# Side-chain swaps in an antibody against an Enterococcus protein

The target is a putative Se/S carrier protein-like domain-containing protein from Enterococcus, possibly a single domain of it. Its site combines a helical face with neighbouring loops and strands.

Target sequence: MVKEWLIVTFETEYDALHFSNLCKQAKLEGRLMPIPRKLSAGCGISWRAEPELESAIQVLIQQHSTDLSCEVVKINL

Starting antibody Fv: VH: QVQLVQSGAEVKKPGASVKVSCKASGYTLTDSILHWVRQAPGQGLEWMGRINFKRGTTKYAPRLQDRVTMTRDTSTSTVYMELSSLRSEDTAVYYCARSYRSDAMGYWGQGTTVTVSS VL: DVVMTQSPLSLPVTLGQPASISCKSSQSSLEYDGHSLLHWFQQRPGQSPRRLIYKASNRDSGVPDRFSGSGSGTDFTLKISRVEAEDVGVYYCMQEGHKSYTFGQGTRLEIK

Folding the sequences together gives this model.
């Protein structure tokens, strides 16, 4: 059965690592994983989490808008 | 078999501008970051800046930011680097390099020699 | 500003012997789960640079297994287990940061 996930995609690996560190500091659960084949981005690493975290993730991204290049999508995997 | 093919050698006078092109063949540049790196004779590599091909957004090395402009043409898979107010110190080979996924500067163009002399 | 310092700057090596090149960064590389955004490039005489090692220790496709990279934080090393004539050239480390990229000064490898 497919499941909906929150996926964050990145311009660079630096953005992915920086984002993951920020999530760790904010205690937002998720993990880095290979970008799903359904998606295309400059970086081959994405961050995956439960969809319920979307509001918190969008707040975090907005707080760091000058030092992150990323996009948030929800997809079924 | 990604190839980055750069425009030919240029000879310029001080105060002029130069525009070097870098065209991808065999691949699209859609999600790529394109860098420009130069190398003065007998010297090391100097990163000049980069452009996000899809978005057109740029970041330049602080030393060059007031003289360098990078642009792209999505229809021809080509990026351009323009350096203005040329000085003799700008004499160098200019390389383009592509970053994509885990390929940080994994592909390089052949280089373009720019000579600035009176 | 990140400064990348390579040593030695000139490295004469006897054919078939090992070589080791050090790269030290003035600022720690961003790391998570053991990933370091530090890369190694080779420039043979008269050629464009070629990436050899990405993320400190991963060999690029087509790079001989005599090349290896290691290190983390601020200290990184490129090793060649047995130098061959085709290895002559200049070797650069490069650290990837927030939309900025810094090369070391280069290490010229020569056969003595």
């Amino acid at each position: 059965m497919v499941k909906e996930w929150l996926i964050v995609t990145f311009e660079t690996e630096y953005d992915a690592l920086h984002f993951s560190n920020l999530c760790k500091q904010a205690k937002l659960e998720g993990r880095l994983m290979p970008i799903p084949r359904k998606l295309s981005a400059g970086c081959g690493i994405s961050w995956r989490a439960e969809p319920e975290l979307e509001s918190a993730i969008q707040v975090l991204i907005q707080q760091h808008s000058t030092d992150l290049s990323c996009e948030v999508v929800k997809i079924n995997l | 078999q990604v190839q980055l093919v750069q425009s030919g050698a240029e000879v310029k006078k001080p105060g002029a501008s130069v525009k070097v092109s870098c065209k991808a063949s065999g691949y699209t540049l859609t999600d790529s970051i394109l860098h420009w790196v130069r190398q003065a004779p007998g010297q090391g590599l100097e990163w000049m800046g980069r452009i996000n091909f899809k978005r057109g957004t740029t970041k330049y090395a602080p030393r060059l930011q007031d003289r360098v402009t990078m642009t792209r043409d999505t229809s021809t898979s080509t990026v351009y680097m323009e350096l203005s107010s040329l000085r003799s110190e700008d004499t160098a080979v200019y390389y383009c390099a592509r970053s994509y996924r885990s390929d940080a500067m994994g592909y390089w163009g052949q280089g373009t020699t720019v000579t600035v002399s009176s | 500003d990140v400064v990348m310092t390579q040593s030695p700057l000139s490295l004469p090596v006897t054919l078939g012997q090992p070589a080791s090149i050090s790269c030290k960064s003035s600022q720690s590389s961003l790391e998570y789960d053991g990933h370091s955004l530090l890369h190694w490039f080779q420039q043979r005489p008269g050629q464009s640079p070629r990436r050899l090692i990405y993320k400190a220790s991963n060999r690029d496709s087509g790079v001989p297994d005599r090349f290896s990279g290691s290190g983390s934080g601020t200290d990184f090393t490129l090793k060649i287990s047995r130098v061959e004539a085709e290895d002559v050239g200049v070797y650069y480390c490069m650290q990837e940061g927030h939309k900025s990229y810094t090369f070391g000064q280069g290490t010229r490898l020569e056969i003595k």

H: and L: mark the binder's heavy and light chains, and target residues have no prefix. Numbering runs sequentially along each chain, without an antibody scheme. All structures and outcomes here come from computed predictions of the interface, not from measurements.

Each trial is compared with the working design, the best so far, and only helpful swaps are carried forward.

## Trial 1: L:Leu37→His

Can histidine replace this CDR-L1 leucine?

Prediction: The swap is very harmful. Leucine rests against helical Glu13, Tyr14 and Leu17, whereas the variant has no reliable pose. This patch probably prefers a nonpolar partner.

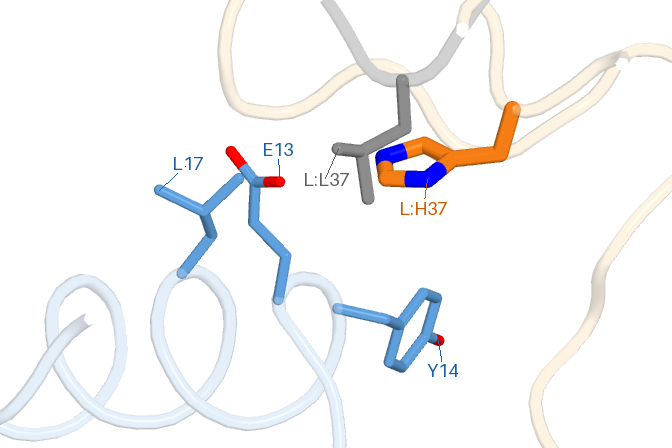
L:Leu37→His, with the old side chain gray, the new one orange, and target Glu13, Tyr14 and Leu17 blue. The close-ups each come from a single predicted structure, whose polar contacts are dashed; the text follows the consensus of the predictions, so the two can differ.

## Trial 2: H:Arg101→Tyr

What happens when this CDR-H3 arginine becomes aromatic?

Prediction: Tyrosine is harmful. Arginine touches Gly44 and shares a backbone hydrogen bond with Gly42. The variant cannot be placed with confidence, perhaps because a rigid ring fits this loop poorly.

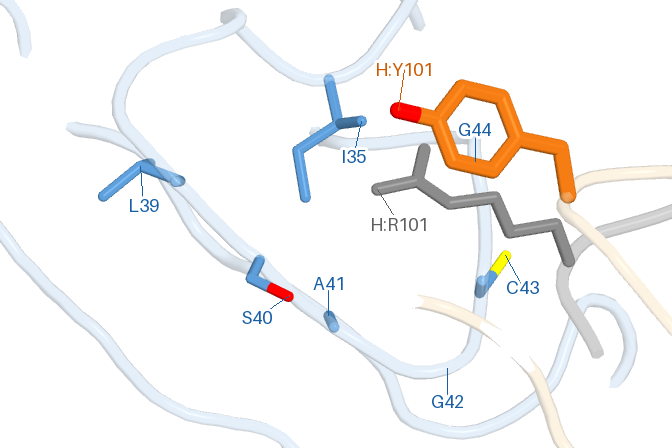
H:Arg101→Tyr beside target Ile35 and Leu39 through Gly44.

## Trial 3: H:Asp31→Asn

Does this CDR-H1 charge matter?

Prediction: Removing it is harmless but brings no gain, so aspartate stays. Both residues hydrogen-bond to Ser40 and touch Ala41, and asparagine also leans on Ser40. A similarly sized neutral amide apparently suffices.

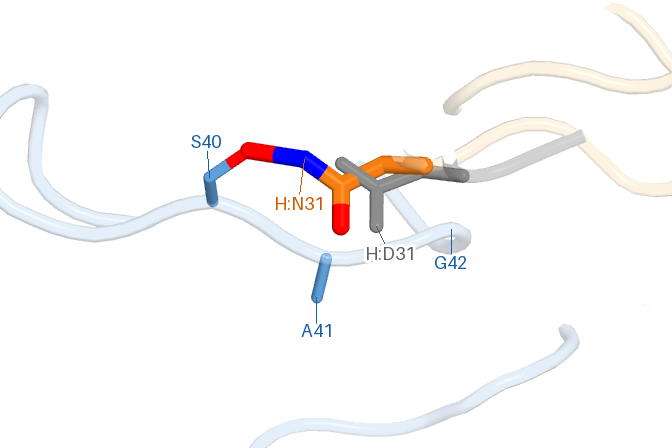
H:Asp31→Asn with target Ser40, Ala41 and Gly42.

## Trial 4: H:Ser102→Phe

How does a large ring fare at this CDR-H3 position?

Prediction: The swap is very helpful and enters the working design. Serine only grazes Glu13, while phenylalanine lies against Pro34, Ile35 and Gly44, probably burying nonpolar surface.

Other contacts shift too. H:Asp31 trades its Ser40 hydrogen bond and Ala41 contact for a backbone bond with Gly42, which H:Arg101 loses. H:Lys54 gains a salt bridge to Glu71, and H:Tyr100 a hydrogen bond to Ser40.

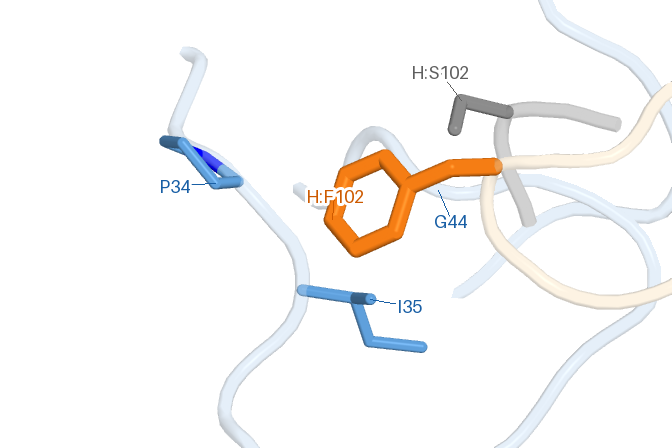
H:Ser102→Phe near target Pro34, Ile35 and Gly44, with the old binder laid onto the new pose.

## Trial 5: H:Arg50→Phe

What follows from exchanging a CDR-H2 charge for a ring?

Prediction: Phenylalanine is helpful and is carried forward. A salt bridge with Glu11 gives way to packing against Glu11 and Thr12, and L:His35 gains contact with Leu17. Covering the carbon atoms of these residues may be worth more than pairing charges.

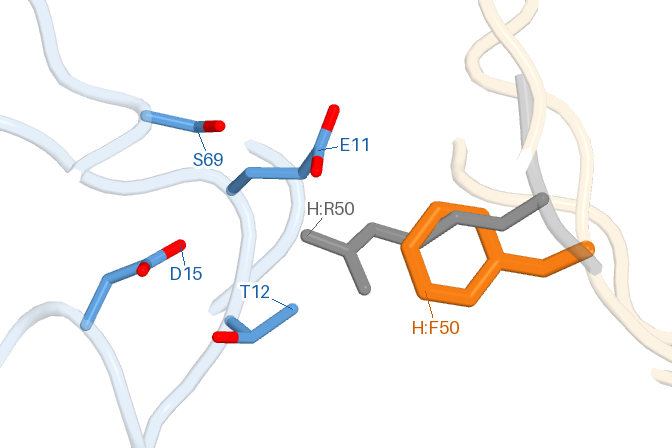
H:Arg50→Phe among target Glu11, Thr12, Asp15 and Ser69.

## Trial 6: L:His98→Phe

Does the polarity of this CDR-L3 ring matter?

Prediction: The change is harmless, and the working design keeps histidine. Either ring sits against Tyr14 and Asp67, suggesting that histidine's nitrogens are dispensable.

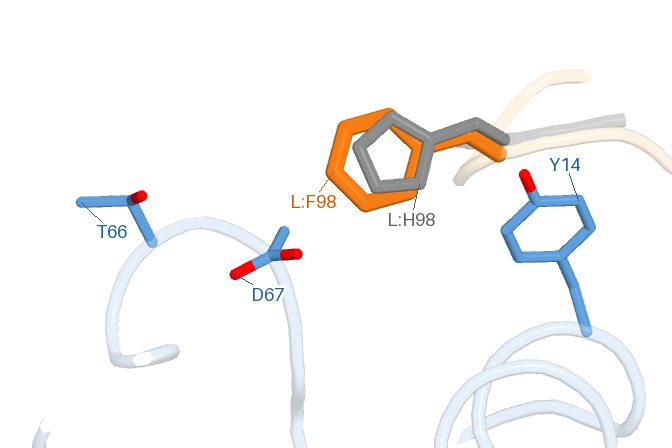
L:His98→Phe with target Tyr14, Thr66 and Asp67.

## Trial 7: L:Tyr101→Phe

What does removing this CDR-L3 hydroxyl do?

Prediction: It is harmless, without being an improvement. Both rings merely brush Thr12, so the hydroxyl seems to add little. L:His35 loses its Leu17 contact at no evident cost.

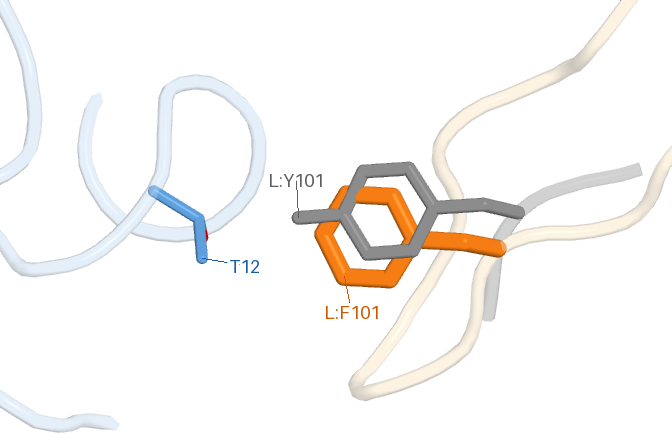
L:Tyr101→Phe beside target Thr12.

## Trial 8: H:Arg101→Ser

Can a small polar residue stand in for this arginine?

Prediction: Serine is very harmful. In the working design, arginine now contacts Ile35, hydrogen-bonds to the backbone of Pro36 and Leu39, and pairs its own backbone with those of Ala41 and Gly44. No dependable pose emerges with serine, which is probably too short to span this loop.

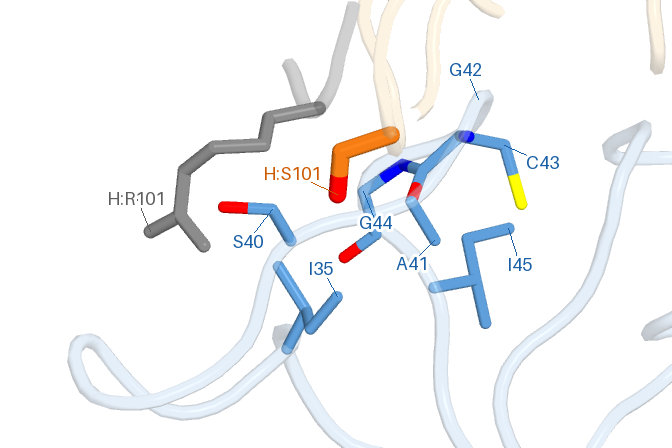
H:Arg101→Ser, laid onto the earlier pose, near target Ile35 and Ser40 through Ile45.

## Trial 9: H:Asn52→Arg

How does a positive charge fare here in CDR-H2?

Prediction: The effect is very harmful. Asparagine hydrogen-bonds to Glu11, while the variant's placement is uncertain. Although arginine could in principle pair with glutamate, it may be too long for this space.

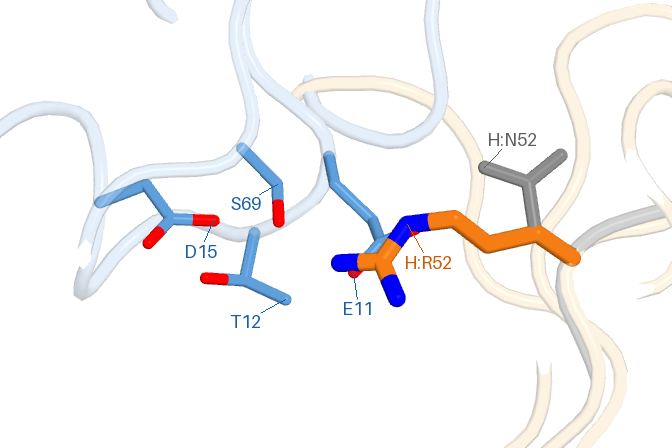
H:Asn52→Arg, laid onto the earlier pose, with target Glu11, Thr12, Asp15 and Ser69.

## Trial 10: H:Tyr100→Gln

Can an amide do the job of this CDR-H3 tyrosine?

Prediction: Glutamine is harmful. It retains a hydrogen bond to Ser40 but loses tyrosine's packing against that residue, which suggests that the ring's broad surface contributes.

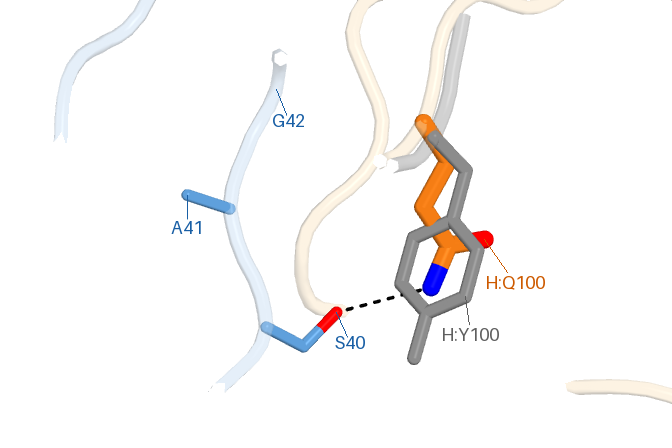
H:Tyr100→Gln beside target Ser40, Ala41 and Gly42.

## Trial 11: H:Ile33→Gln

What if this CDR-H1 residue becomes polar?

Prediction: The swap is very harmful. Glutamine touches Glu11 as isoleucine does and adds a hydrogen bond to its backbone, while H:Arg101 regains its backbone bond with Gly42. However, H:Asp31 loses packing against Ser40, H:Phe50 leaves Thr12, and the salt bridge from H:Lys54 to Glu71 breaks. The new bonds seem to come at the expense of the wider fit.

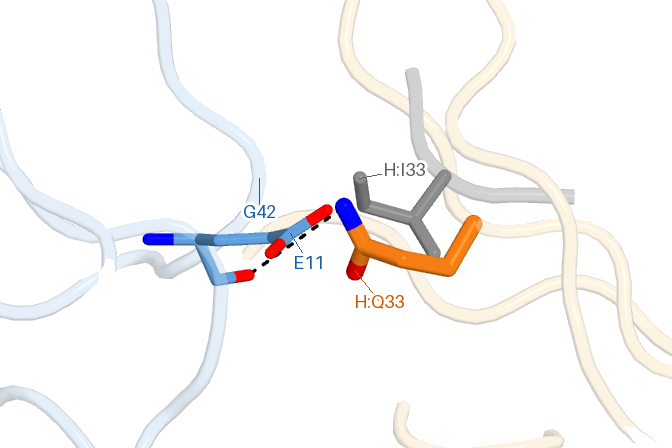
H:Ile33→Gln with target Glu11 and Gly42.

## Trial 12: L:His35→Tyr

What does a larger ring do here in CDR-L1?

Prediction: Tyrosine is harmless but no better, so histidine remains. Both contact Leu17 and Ile45, and the extra bulk finds no new partner.

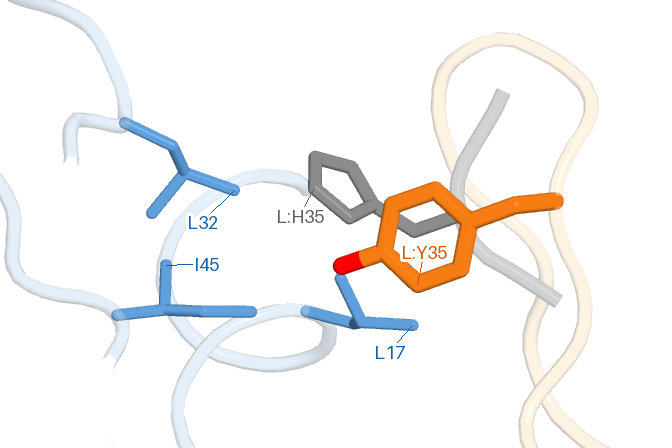
L:His35→Tyr near target Leu17, Leu32 and Ile45.

## Trial 13: H:Arg101→Tyr

How does this swap fare with H:Phe50 and H:Phe102 present?

Prediction: This time it is very harmful. Arginine engages the loop from Ile35 to Gly44, and tyrosine again yields no trustworthy pose. Since serine also fails, arginine's combination of reach, flexibility and hydrogen-bond donors probably matters more than bulk alone.

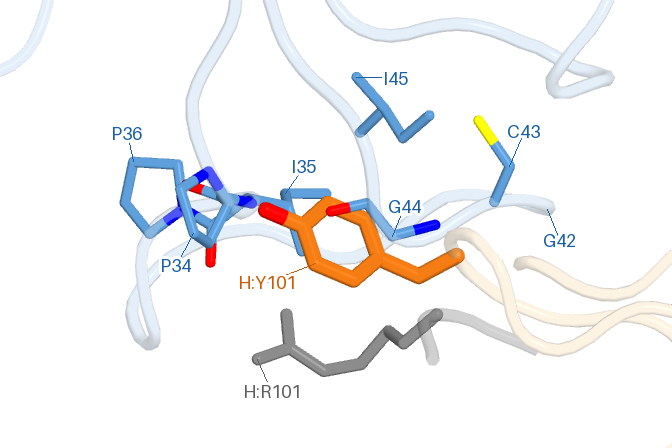
H:Arg101→Tyr, laid onto the earlier pose, near target Pro34 through Pro36 and Gly42 through Ile45.

## Trial 14: L:His98→Glu

Can an acid take this ring's place?

Prediction: Glutamate is harmful. It keeps the Tyr14 contact but loses Asp67, and L:His35 parts from Leu17. As neutral phenylalanine is tolerated here, repulsion from Asp67 is a plausible cause, though losing the ring may also count.

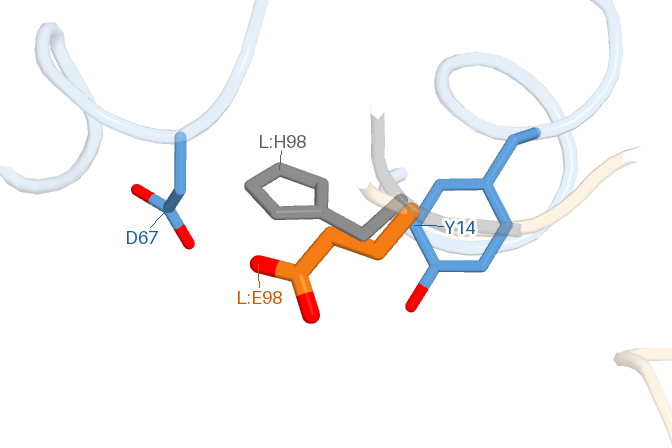
L:His98→Glu with target Tyr14 and Asp67.

## Trial 15: H:Ala104→Gln

What comes of lengthening this CDR-H3 side chain?

Prediction: Glutamine is helpful and joins the working design. Alanine makes no consistent contact, whereas glutamine reaches Glu13 and Cys43 and hydrogen-bonds to the backbone of Gly42. It appears to fill unused space while satisfying a backbone polar group.

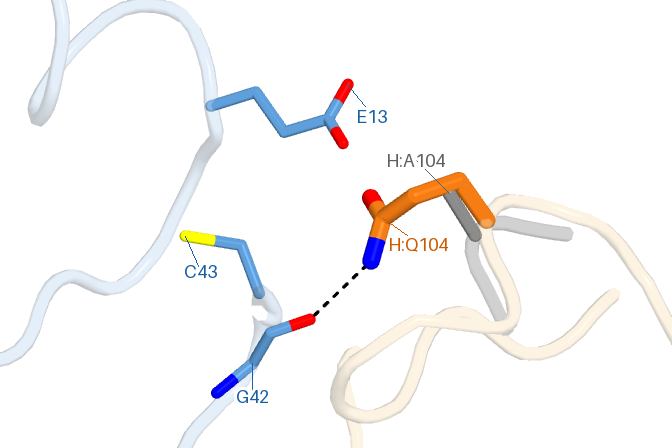
H:Ala104→Gln among target Glu13, Gly42 and Cys43.

## Trial 16: L:Gly97→Val

What happens when this CDR-L3 glycine gains a branched side chain?

Prediction: Valine is harmless but offers no advantage, so glycine stays. Both only skim Tyr14. L:His98 gains a hydrogen bond to Tyr14 and loses its Asp67 contact, L:Lys99 gains packing and a salt bridge with Asp15, and L:Glu96 loses a hydrogen bond to the Glu13 backbone. These changes may roughly cancel.

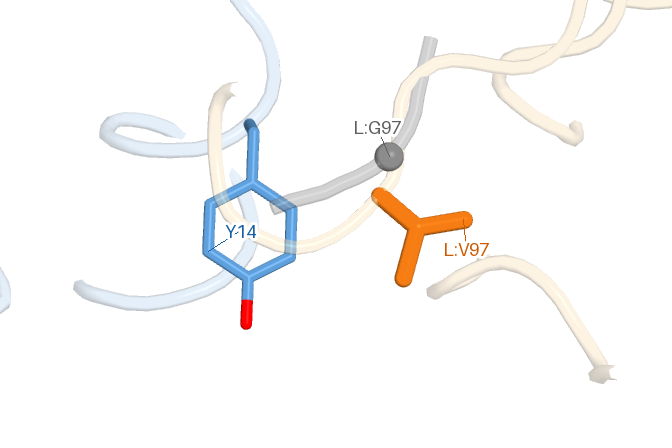
L:Gly97→Val beside target Tyr14.

## The final design: H:Arg50→Phe/H:Ser102→Phe/H:Ala104→Gln

The best design overall comes from trial 15. Together its swaps are predicted to be very helpful relative to the start, and its interface is modelled with confidence.

Final sequence: VH: QVQLVQSGAEVKKPGASVKVSCKASGYTLTDSILHWVRQAPGQGLEWMGFINFKRGTTKYAPRLQDRVTMTRDTSTSTVYMELSSLRSEDTAVYYCARSYRFDQMGYWGQGTTVTVSS VL: DVVMTQSPLSLPVTLGQPASISCKSSQSSLEYDGHSLLHWFQQRPGQSPRRLIYKASNRDSGVPDRFSGSGSGTDFTLKISRVEAEDVGVYYCMQEGHKSYTFGQGTRLEIK

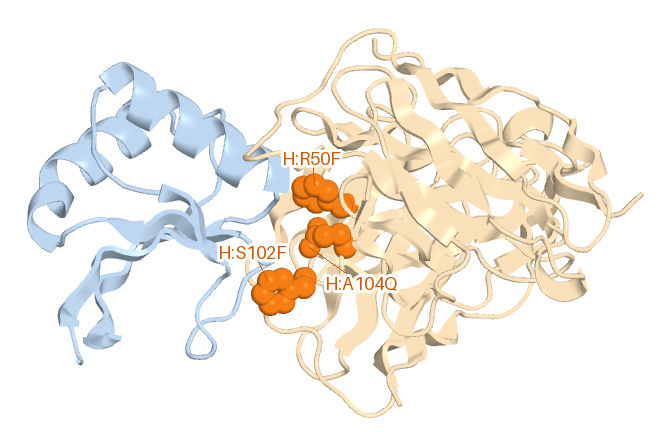
The final complex, with the target pale blue, the binder pale orange and the side chains that differ from the start as orange spheres.

## What this target wants from a binder

Along the target stretch from Pro34 to Gly44, the predictions favor a CDR-H3 that combines packing with hydrogen bonds to the backbone. That means a ring at H:Tyr100, the long donor side chain of H:Arg101, a nonpolar ring at H:Phe102 and an extended amide at H:Gln104.

Around Glu11 and Thr12, they favor nonpolar cover from H:Ile33 and H:Phe50, with H:Asn52 as a compact hydrogen-bond partner. On the helix, they favor nonpolar L:Leu37 and a ring at L:His98. L:Leu30 and L:Tyr32 also contact the helix but are untested. Similar side chains are tolerated at H:Asp31, L:His35 and L:Tyr101.

The predictions argue against serine or tyrosine at H:Arg101, polar replacements for L:Leu37 or H:Ile33, arginine at H:Asn52, removal of the H:Tyr100 ring, and an acid facing Asp67. They favor an added hydrogen bond when the surrounding fit is preserved.